Student: The target is a GspH/FimT family protein from Ramlibacter sp.: MKATSFANMFVAQLQLARSEAIKRNHRVVACRSAGGVNCASAGGWEQGWIVFDDANNNGLRDDGELLLQRVDPLPAGWRISGNQNVSRYISFEPSGETRLASGAFQAGTITVCREQSTASEARQIIINAVGRPRIQKSTVASCA

The starting design is a 73-residue minibinder: QKKLTDEEFNKEMEKYMKLFEKYLDTDEKLEKKVADKMLEIEKQVTGEDVDKKEFWTALKARGEEKKRKKKAQ

Co-folded model of the target and the binder:
Amino acid sequence: MKATSFANMFVAQLQLARSEAIKRNHRVVACRSAGGVNCASAGGWEQGWIVFDDANNNGLRDDGELLLQRVDPLPAGWRISGNQNVSRYISFEPSGETRLASGAFQAGTITVCREQSTASEARQIIINAVGRPRIQKSTVASCA
Amino acid sequence: QKKLTDEEFNKEMEKYMKLFEKYLDTDEKLEKKVADKMLEIEKQVTGEDVDKKEFWTALKARGEEKKRKKKAQ
């Protein structure tokens, strides 16, 4: 399975989260997750992630918050990483826009690549503040 | 095209959002100028040209929301 397939899956999950936030009139959060229950405090998105209804708007999955999706870890050697503002979670408002838990603008770039110390073909997922993710091809000097 | 750190992005967007709120519903020309600056800042992080009208509409909605919350306090 190639970088394009993983990037398409990630974007599909973000699009689902955005649609659910609008439909439910609730914040819906995608966060990295190792066990598929709660948001992870470490590691990358490649360990897996969940999508949940953040009814109390705290950016964490509390008991009773509805789990909408769960995605298992990617195969060994694949990385999905983002800059700090998009590395832990991506939160969609009922308006469809993305915001940090603090209420600040959430934007950044998530890179999907295969781990290697030399130039690697990658896919980048652009997260903009209006909540419309987009994929582009790129090459990274290394993928760790 | 110069990239910003997340800390720089957060500071600049907050700064200009406060200016946007100041001009919201009082000076449309300055409102649009501030929105254009914020779009340039967003582009330095994403590299993307987001639609100007969509972005400005989102900022207005956000600004109106902040006004309502402040008034309710």
């Amino acid at each position: 399975m190639k970088a394009t397939s993983f990037a398409n899956m990630f974007v599909a999950q973000l699009q689902l989260a955005r649609s659910e936030a609008i439909k439910r009139n609730h914040r819906v959060v995608a966060c990295r997750s190792a066990g598929g229950v709660n948001c992870a405090s470490a590691g990358g998105w490649e360990q897996g992630w969940i999508v949940f209804d953040d009814a109390n708007n705290n950016g964490l999955r509390d008991d009773g918050e509805l789990l909408l999706q769960r995605v298992d870890p990617l195969p060994a050697g694949w990385r999905i990483s983002g800059n700090q503002n998009v590395s832990r979670y991506i939160s969609f408002e009922p308006s469809g826009e993305t915001r940090l838990a603090s209420g600040a603008f959430q934007a950044g770039t998530i890179t999907v690549c295969r781990e290697q110390s030399t130039a690697s073909e990658a896919r980048q997922i652009i997260i903009n503040a209006v909540g419309r993710p987009r994929i582009q091809k790129s090459t990274v000097a290394s993928c760790a | 095209q110069k990239k910003l750190t997340d800390e720089e992005f957060n500071k600049e967007m907050e700064k200009y959002m406060k200016l946007f709120e100041k001009y919201l519903d009082t000076d449309e020309k300055l409102e649009k100028k501030v929105a254009d600056k914020m779009l340039e800042i967003e582009k330095q992080v994403t590299g993307e040209d987001v639609d100007k009208k969509e972005f400005w509409t989102a900022l207005k909605a956000r600004g109106e929301e902040k006004k309502r919350k402040k008034k309710a306090q």

Where do they meet?

Tutor: The binder's three helices surround the target's Phe105, a hydrophobic loop residue. Helix 1 also meets a polar target loop, Asn83 to Asn85. The end of helix 2 and the following loop lie along the target's Ile126, Asn128, Val130 and Arg134, while helix 3 pairs charges with its Glu97, Arg99 and Arg132. Every structure and every effect on binding here is a computed prediction, not a measurement.

Student: With the starting design as the parent, what do D6F, A58F and R62A do?

Tutor: They are predicted to be very harmful. In the parent, Asp6 hydrogen-bonds to the target's polar loop, Ala58 makes little contact, and Arg62 forms a salt bridge with target Glu97. The edits remove both charged groups and add two bulky rings. The design cannot be placed reliably, and no single edit can be blamed.

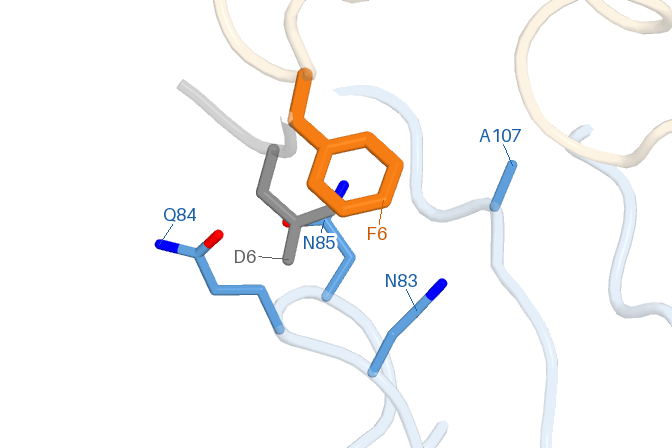
D6F beside target Asn83, Gln84, Asn85 and Ala107, with the old side chain gray, the new one orange and target residues blue. Dashes in these pictures mark polar contacts in a single prediction; a bond that most other predictions lack is treated as absent in the text.

Student: What about D6E with M17N?

Tutor: That design is far inferior by the score. Binder position 6 keeps its charge but grows longer, and Met17, which rests against target Phe105, becomes shorter and polar. With no dependable pose, the contacts leave the drop unexplained.

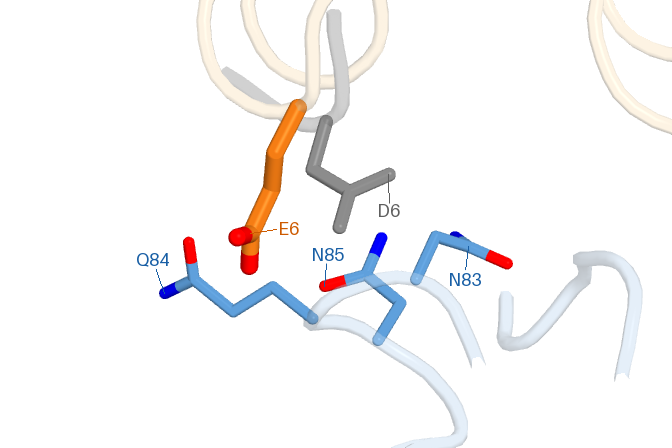
D6E laid onto the parent's pose, beside target Asn83, Gln84 and Asn85.

Student: And D6I, F9M and V50I?

Tutor: They are predicted to be harmful, and the binder's placement is uncertain. Isoleucine cannot supply the side-chain hydrogen bonds of binder Asp6, which may matter. But the edits also reshape the binder's Phe9, against target Phe105 and Ala107, and its Val50, against target Asn128 and Val130.

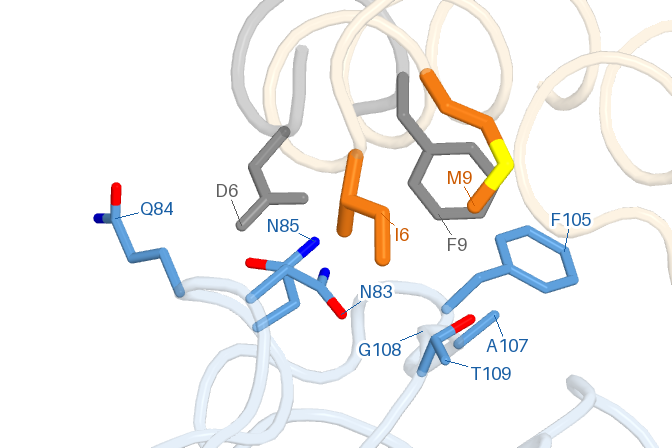
D6I and F9M laid onto the parent's pose, near target Asn83 to Asn85, Phe105 and Ala107.

Student: How do T46S and E65A fare?

Tutor: The result is inferior by the score. Binder Ser46 meets target Asn128 and Arg134, but gives up threonine's packing against target Ile126. Binder Ala65 loses the salt bridge to target Arg99, and the binder's Asp49 replaces its Glu48 as the partner of target Arg134. The gains apparently do not cover the losses.

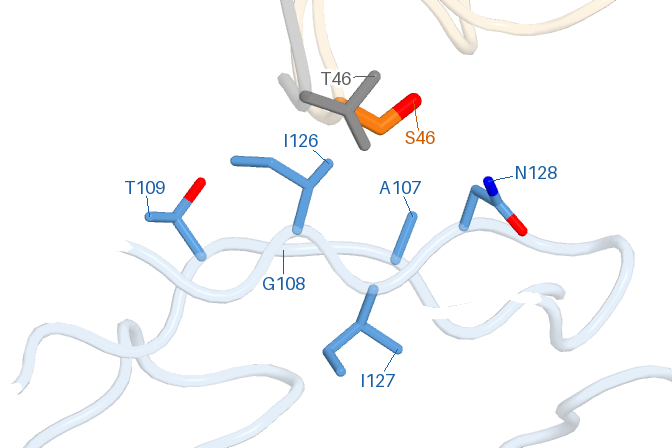
T46S among target Ala107 to Thr109 and Ile126 to Asn128.

Student: What happens with E54R and E65D?

Tutor: The prediction is that they are harmful. The parent's Glu54 pairs with target Arg132, and its Glu65 with target Arg99. Reversing the first charge could cause repulsion, and shortening the second side chain could strain its salt bridge, though there is no reliable pose to confirm either.

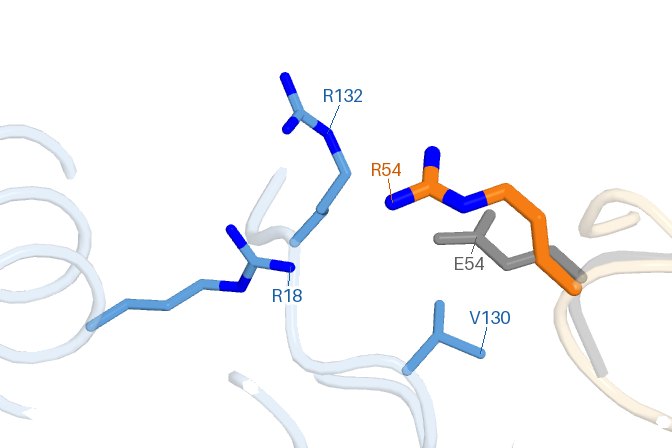
E54R near target Arg18, Val130 and Arg132.

Student: What of D6E, M17E and V45F?

Tutor: This design is far superior by the score and becomes the parent. Binder Val45 only grazes the target, whereas Phe45 lies against target Ala107 and Gly108, small residues that plausibly leave room for a ring. Binder Glu6 keeps the polar loop's hydrogen bonds and adds one to target Asn85. Around target Phe105, the binder's Phe55 gains contact, its Phe9 loses contact, and its Glu17 hardly reaches. The new ring is an appealing explanation, but its effect is not isolated.

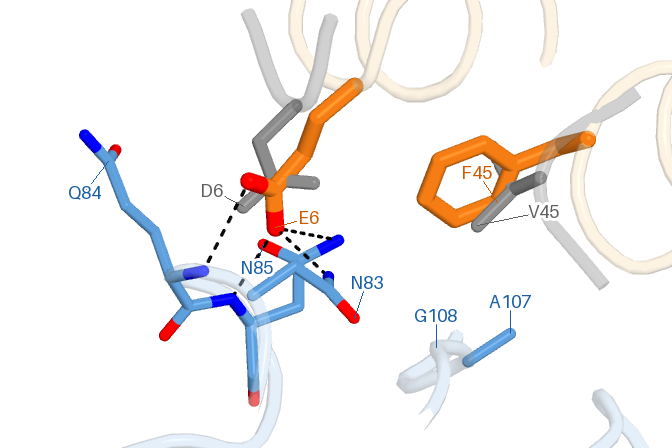
D6E and V45F with target Asn83 to Asn85, Ala107 and Gly108.

Student: On that parent, what do E48S, E54D and L59K do?

Tutor: They are predicted to be very harmful, and the binder adopts a different pose. Its Glu48 salt bridge to target Arg134 disappears, as do those from its Glu54 to target Arg18 and Arg132. Binder Leu59 covers target Phe105, but lysine makes no lasting contact there, perhaps because a charge suits that hydrophobic cluster poorly.

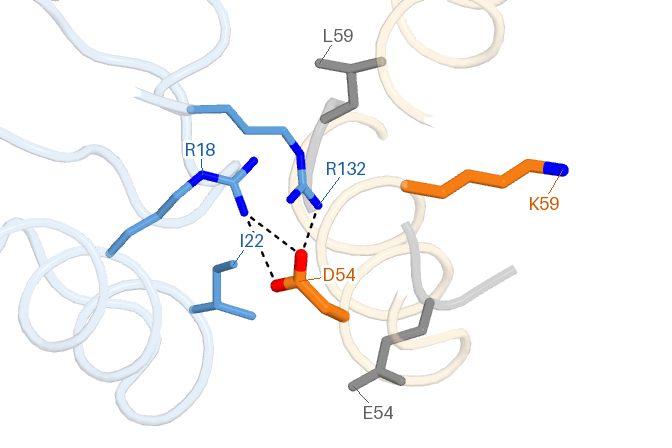
E54D and L59K, with the parent laid onto this design's pose, near target Arg18, Ile22 and Arg132.

Student: And E6K, E42Q and E54M?

Tutor: By the score, that is far inferior, with no trustworthy pose. Lysine cannot accept hydrogen bonds as binder Glu6 can, and methionine cannot pair with target Arg18 and Arg132. Binder Glu42, beside target Asn128, also loses its charge. Any of these could contribute.

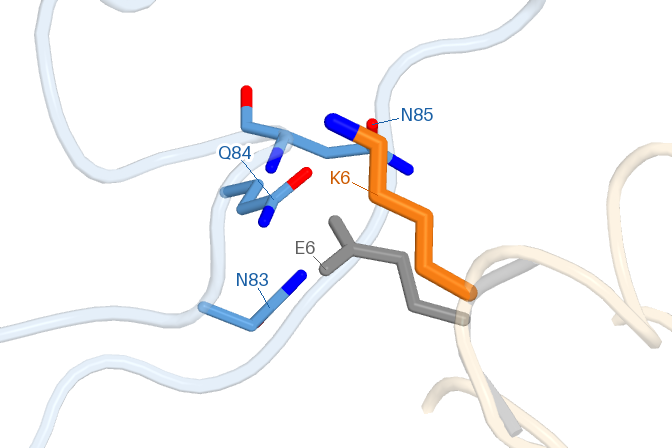
E6K laid onto the parent's pose, beside target Asn83, Gln84 and Asn85.

Student: How about N10L with V50N?

Tutor: The pair is predicted to be very harmful. Binder Leu10 loses asparagine's hydrogen bond to target Asn85. Binder Asn50 stays against target Asn128 and Val130 and even hydrogen-bonds to the former. That bond may not repay the lost one, or the cost of burying a polar group beside a valine.

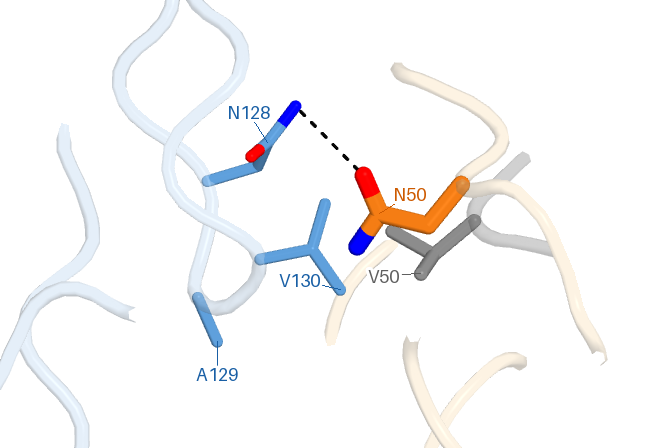
V50N beside target Asn128, Ala129 and Val130.

Student: What comes of E6I, E48Y and E65D?

Tutor: A design far inferior by the score, whose position on the target is unresolved. It removes the acids facing the target's polar loop and Arg134, and shortens the one facing target Arg99. Disturbing these polar contacts together is a plausible cause.

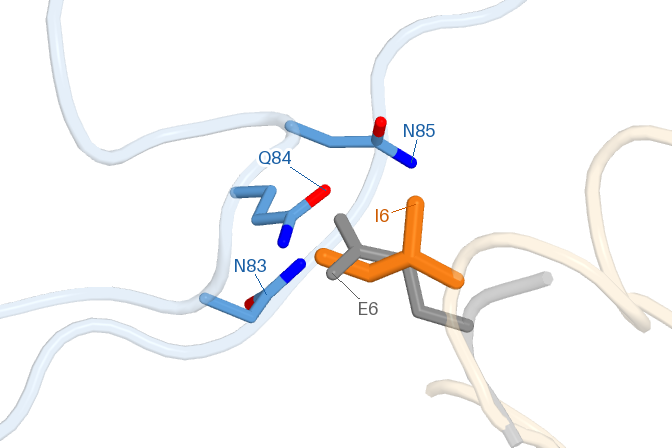
E6I laid onto the parent's pose, beside target Asn83, Gln84 and Asn85.

Student: What about E31M and A58I?

Tutor: They are predicted to be helpful, and both pass into the new parent. Binder Ala58 scarcely reaches target Glu97, while isoleucine sits against both it and target Val130. Binder Glu48 also gains packing against target Arg134. Position 31 has no stable target contact before or after, so filling space at 58 is the likelier reason, though an indirect effect of Met31 in the binder remains possible.

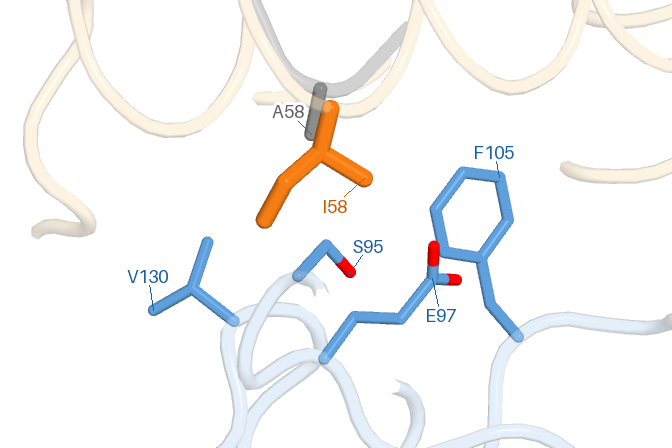
A58I among target Ser95, Glu97, Phe105 and Val130.

Student: And E48S with L59F?

Tutor: That is far inferior by the score. Binder Ser48 hydrogen-bonds to target Arg134 but lacks glutamate's salt bridge and packing. Binder Phe59 still meets target Phe105, but the binder's Arg62 leaves that ring, and its Glu17 replaces its Glu65 in pairing with target Arg99. The lost charge, the added bulk or both may be responsible.

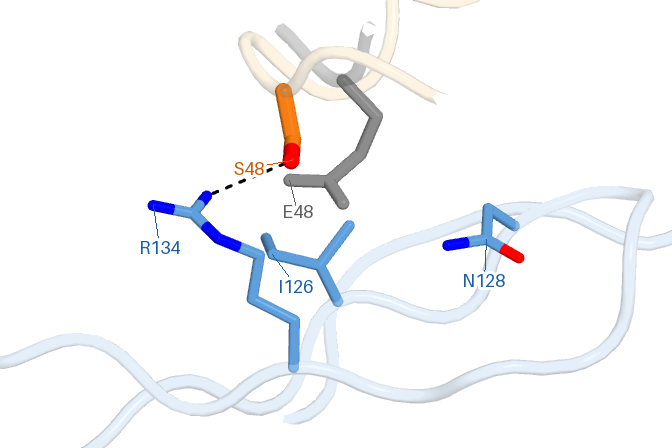
E48S near target Ile126, Asn128 and Arg134.

Student: What do E42N and G47E do?

Tutor: They give a design superior by the score, which becomes the parent. Binder Glu42 rests against target Asn128, whereas Asn42 contacts target Ala129 and hydrogen-bonds to its backbone, a role that suits a short amide. Binder Glu47 only brushes target Arg134, but neighboring Thr46 gains a backbone hydrogen bond to that arginine and packing against target Asn128. These gains may outweigh two losses: binder Glu6's hydrogen bond to target Asn83, and binder Glu48's contact with target Ile126.

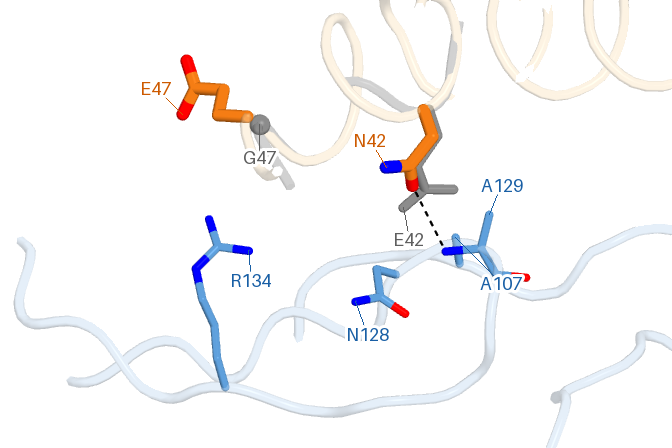
E42N and G47E with target Ala107, Asn128, Ala129 and Arg134.

Student: How do F9N and R62G turn out?

Tutor: They are predicted to be very harmful, leaving no credible pose. In this parent, Phe9 lies against target Phe105 and Ala107. Binder Arg62 pairs with target Glu97, leans on target Phe105 and hydrogen-bonds to the backbone of target Gly103. Both edits probably strip useful packing, and glycine may also loosen helix 3.

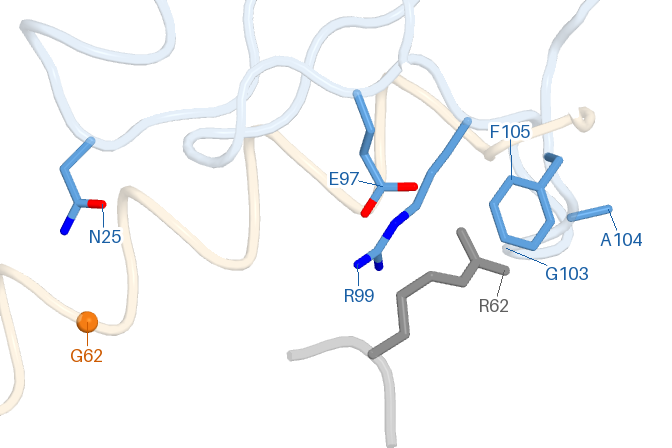
R62G laid onto the parent's pose, near target Glu97, Arg99, Gly103 and Phe105.

Student: And T57R with K60R?

Tutor: They are predicted to be harmless but bring no clear gain, so the parent stays. Neither original residue has a lasting target contact. Binder Arg57 adds a hydrogen bond to the backbone of target Ser95, while binder Arg60 remains unengaged. An extra modelled bond need not improve a design.

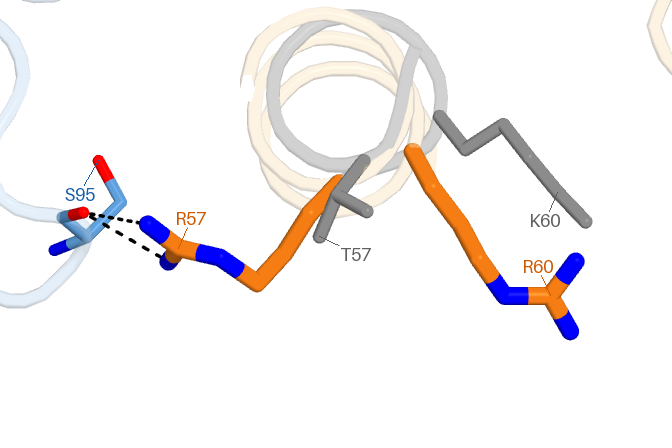
T57R and K60R, shown with target Ser95.

Student: What about T26K and F55L?

Tutor: That design is about level by the score and is not carried forward. Binder position 26 stays off the interface, and binder Leu55 touches target Phe105 and Val130 just as phenylalanine does. The binder's Glu17 and Ile58 also gain contact with target Phe105. Hydrophobic packing at 55 seems not to require a ring.

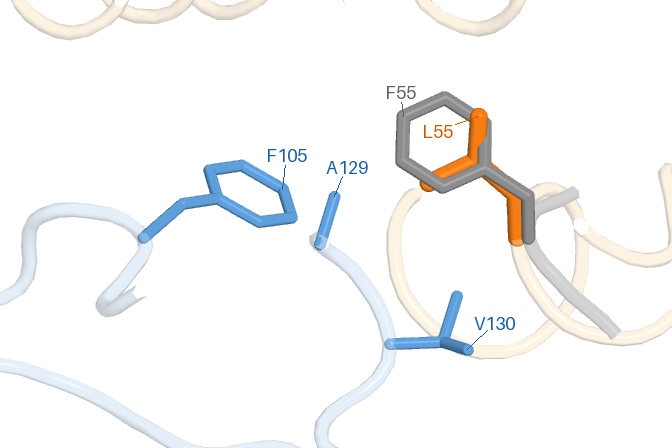
F55L beside target Phe105, Ala129 and Val130.

Student: What happens with E17L, E54F and R62Y?

Tutor: Together they are predicted to be very harmful, and the pose is uncertain. Binder Glu17 makes little contact to begin with. The likelier costs are the salt bridges from binder Glu54 to target Arg18 and Arg132, and from binder Arg62 to target Glu97, which uncharged rings cannot replace.

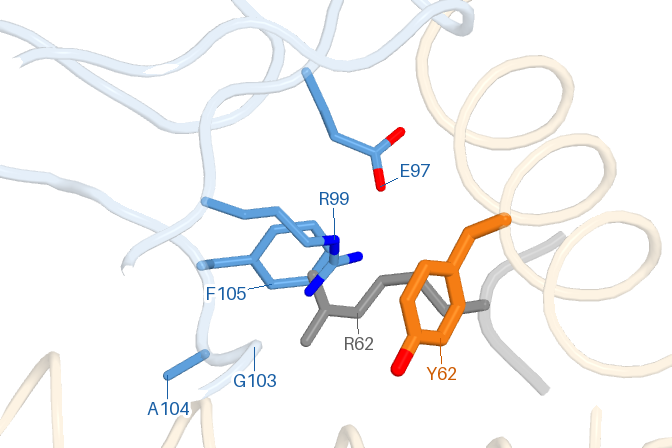
R62Y near target Glu97, Arg99 and Gly103 to Phe105.

Student: And F9N with R62V?

Tutor: The design is far inferior by the score and has no reliable placement. Valine offers more side chain than glycine but lacks arginine's reach and charge for target Glu97. Since F9N accompanies both R62G and R62V, losing the binder's ring beside target Phe105 could also explain both results.

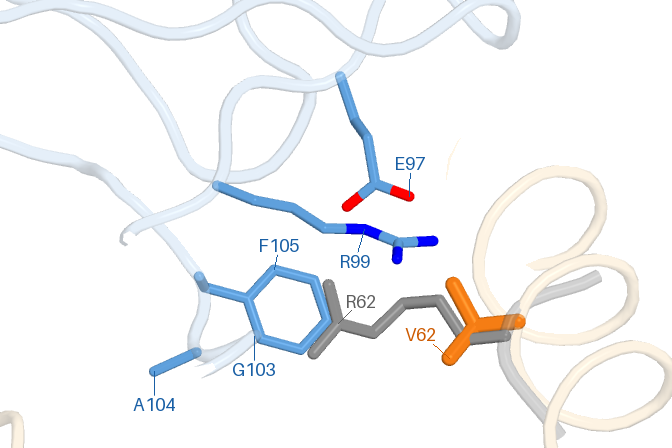
R62V laid onto the parent's pose, near target Glu97, Arg99 and Gly103 to Phe105.

Student: Which design is best overall?

Tutor: The current parent, carrying D6E, M17E, E31M, E42N, V45F, G47E and A58I. It is far superior to the start by the score, and its interface is predicted with confidence. Its sequence is: QKKLTEEEFNKEMEKYEKLFEKYLDTDEKLMKKVADKMLEINKQFTEEDVDKKEFWTILKARGEEKKRKKKAQ

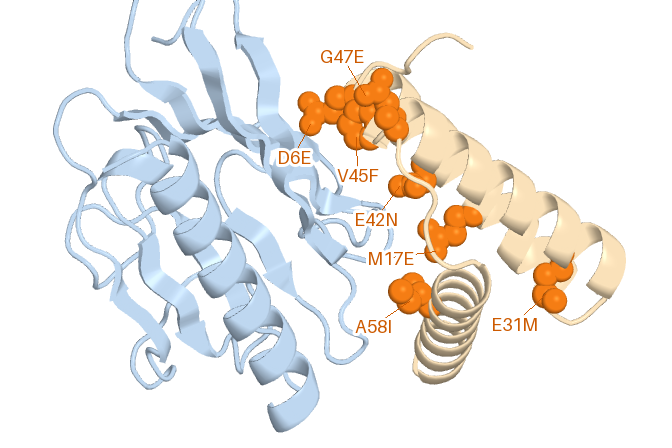
The whole final complex, with the target pale blue, the binder pale orange and side chains that differ from the start as orange spheres.

Student: So what does this target want from a binder?

Tutor: The predictions favor a hydrophobic cluster around target Phe105, supplied by the binder's Phe9, Met13, Met38, Leu59 and either phenylalanine or leucine at 55. They also favor larger hydrophobic side chains at its edges: binder Phe45 against target Ala107 and Gly108, and binder Ile58 against target Glu97 and Val130.

Around that cluster, they favor matched polar groups. The binder's Glu6 and Asn10 hydrogen-bond to the target's polar loop, and its Asn42 to the backbone of target Ala129, while its Thr46 and Val50 flank target Asn128. Binder glutamates at 48, 54 and 65 meet the target's arginines, and binder Arg62 meets target Glu97.

They disfavor designs that remove or shorten those charged side chains, put a hydrophobic or positive residue at binder position 6, replace its Asn10 with leucine, or make positions 9, 50 or 59 polar. Because every edit comes with others, these preferences are inferences from combinations.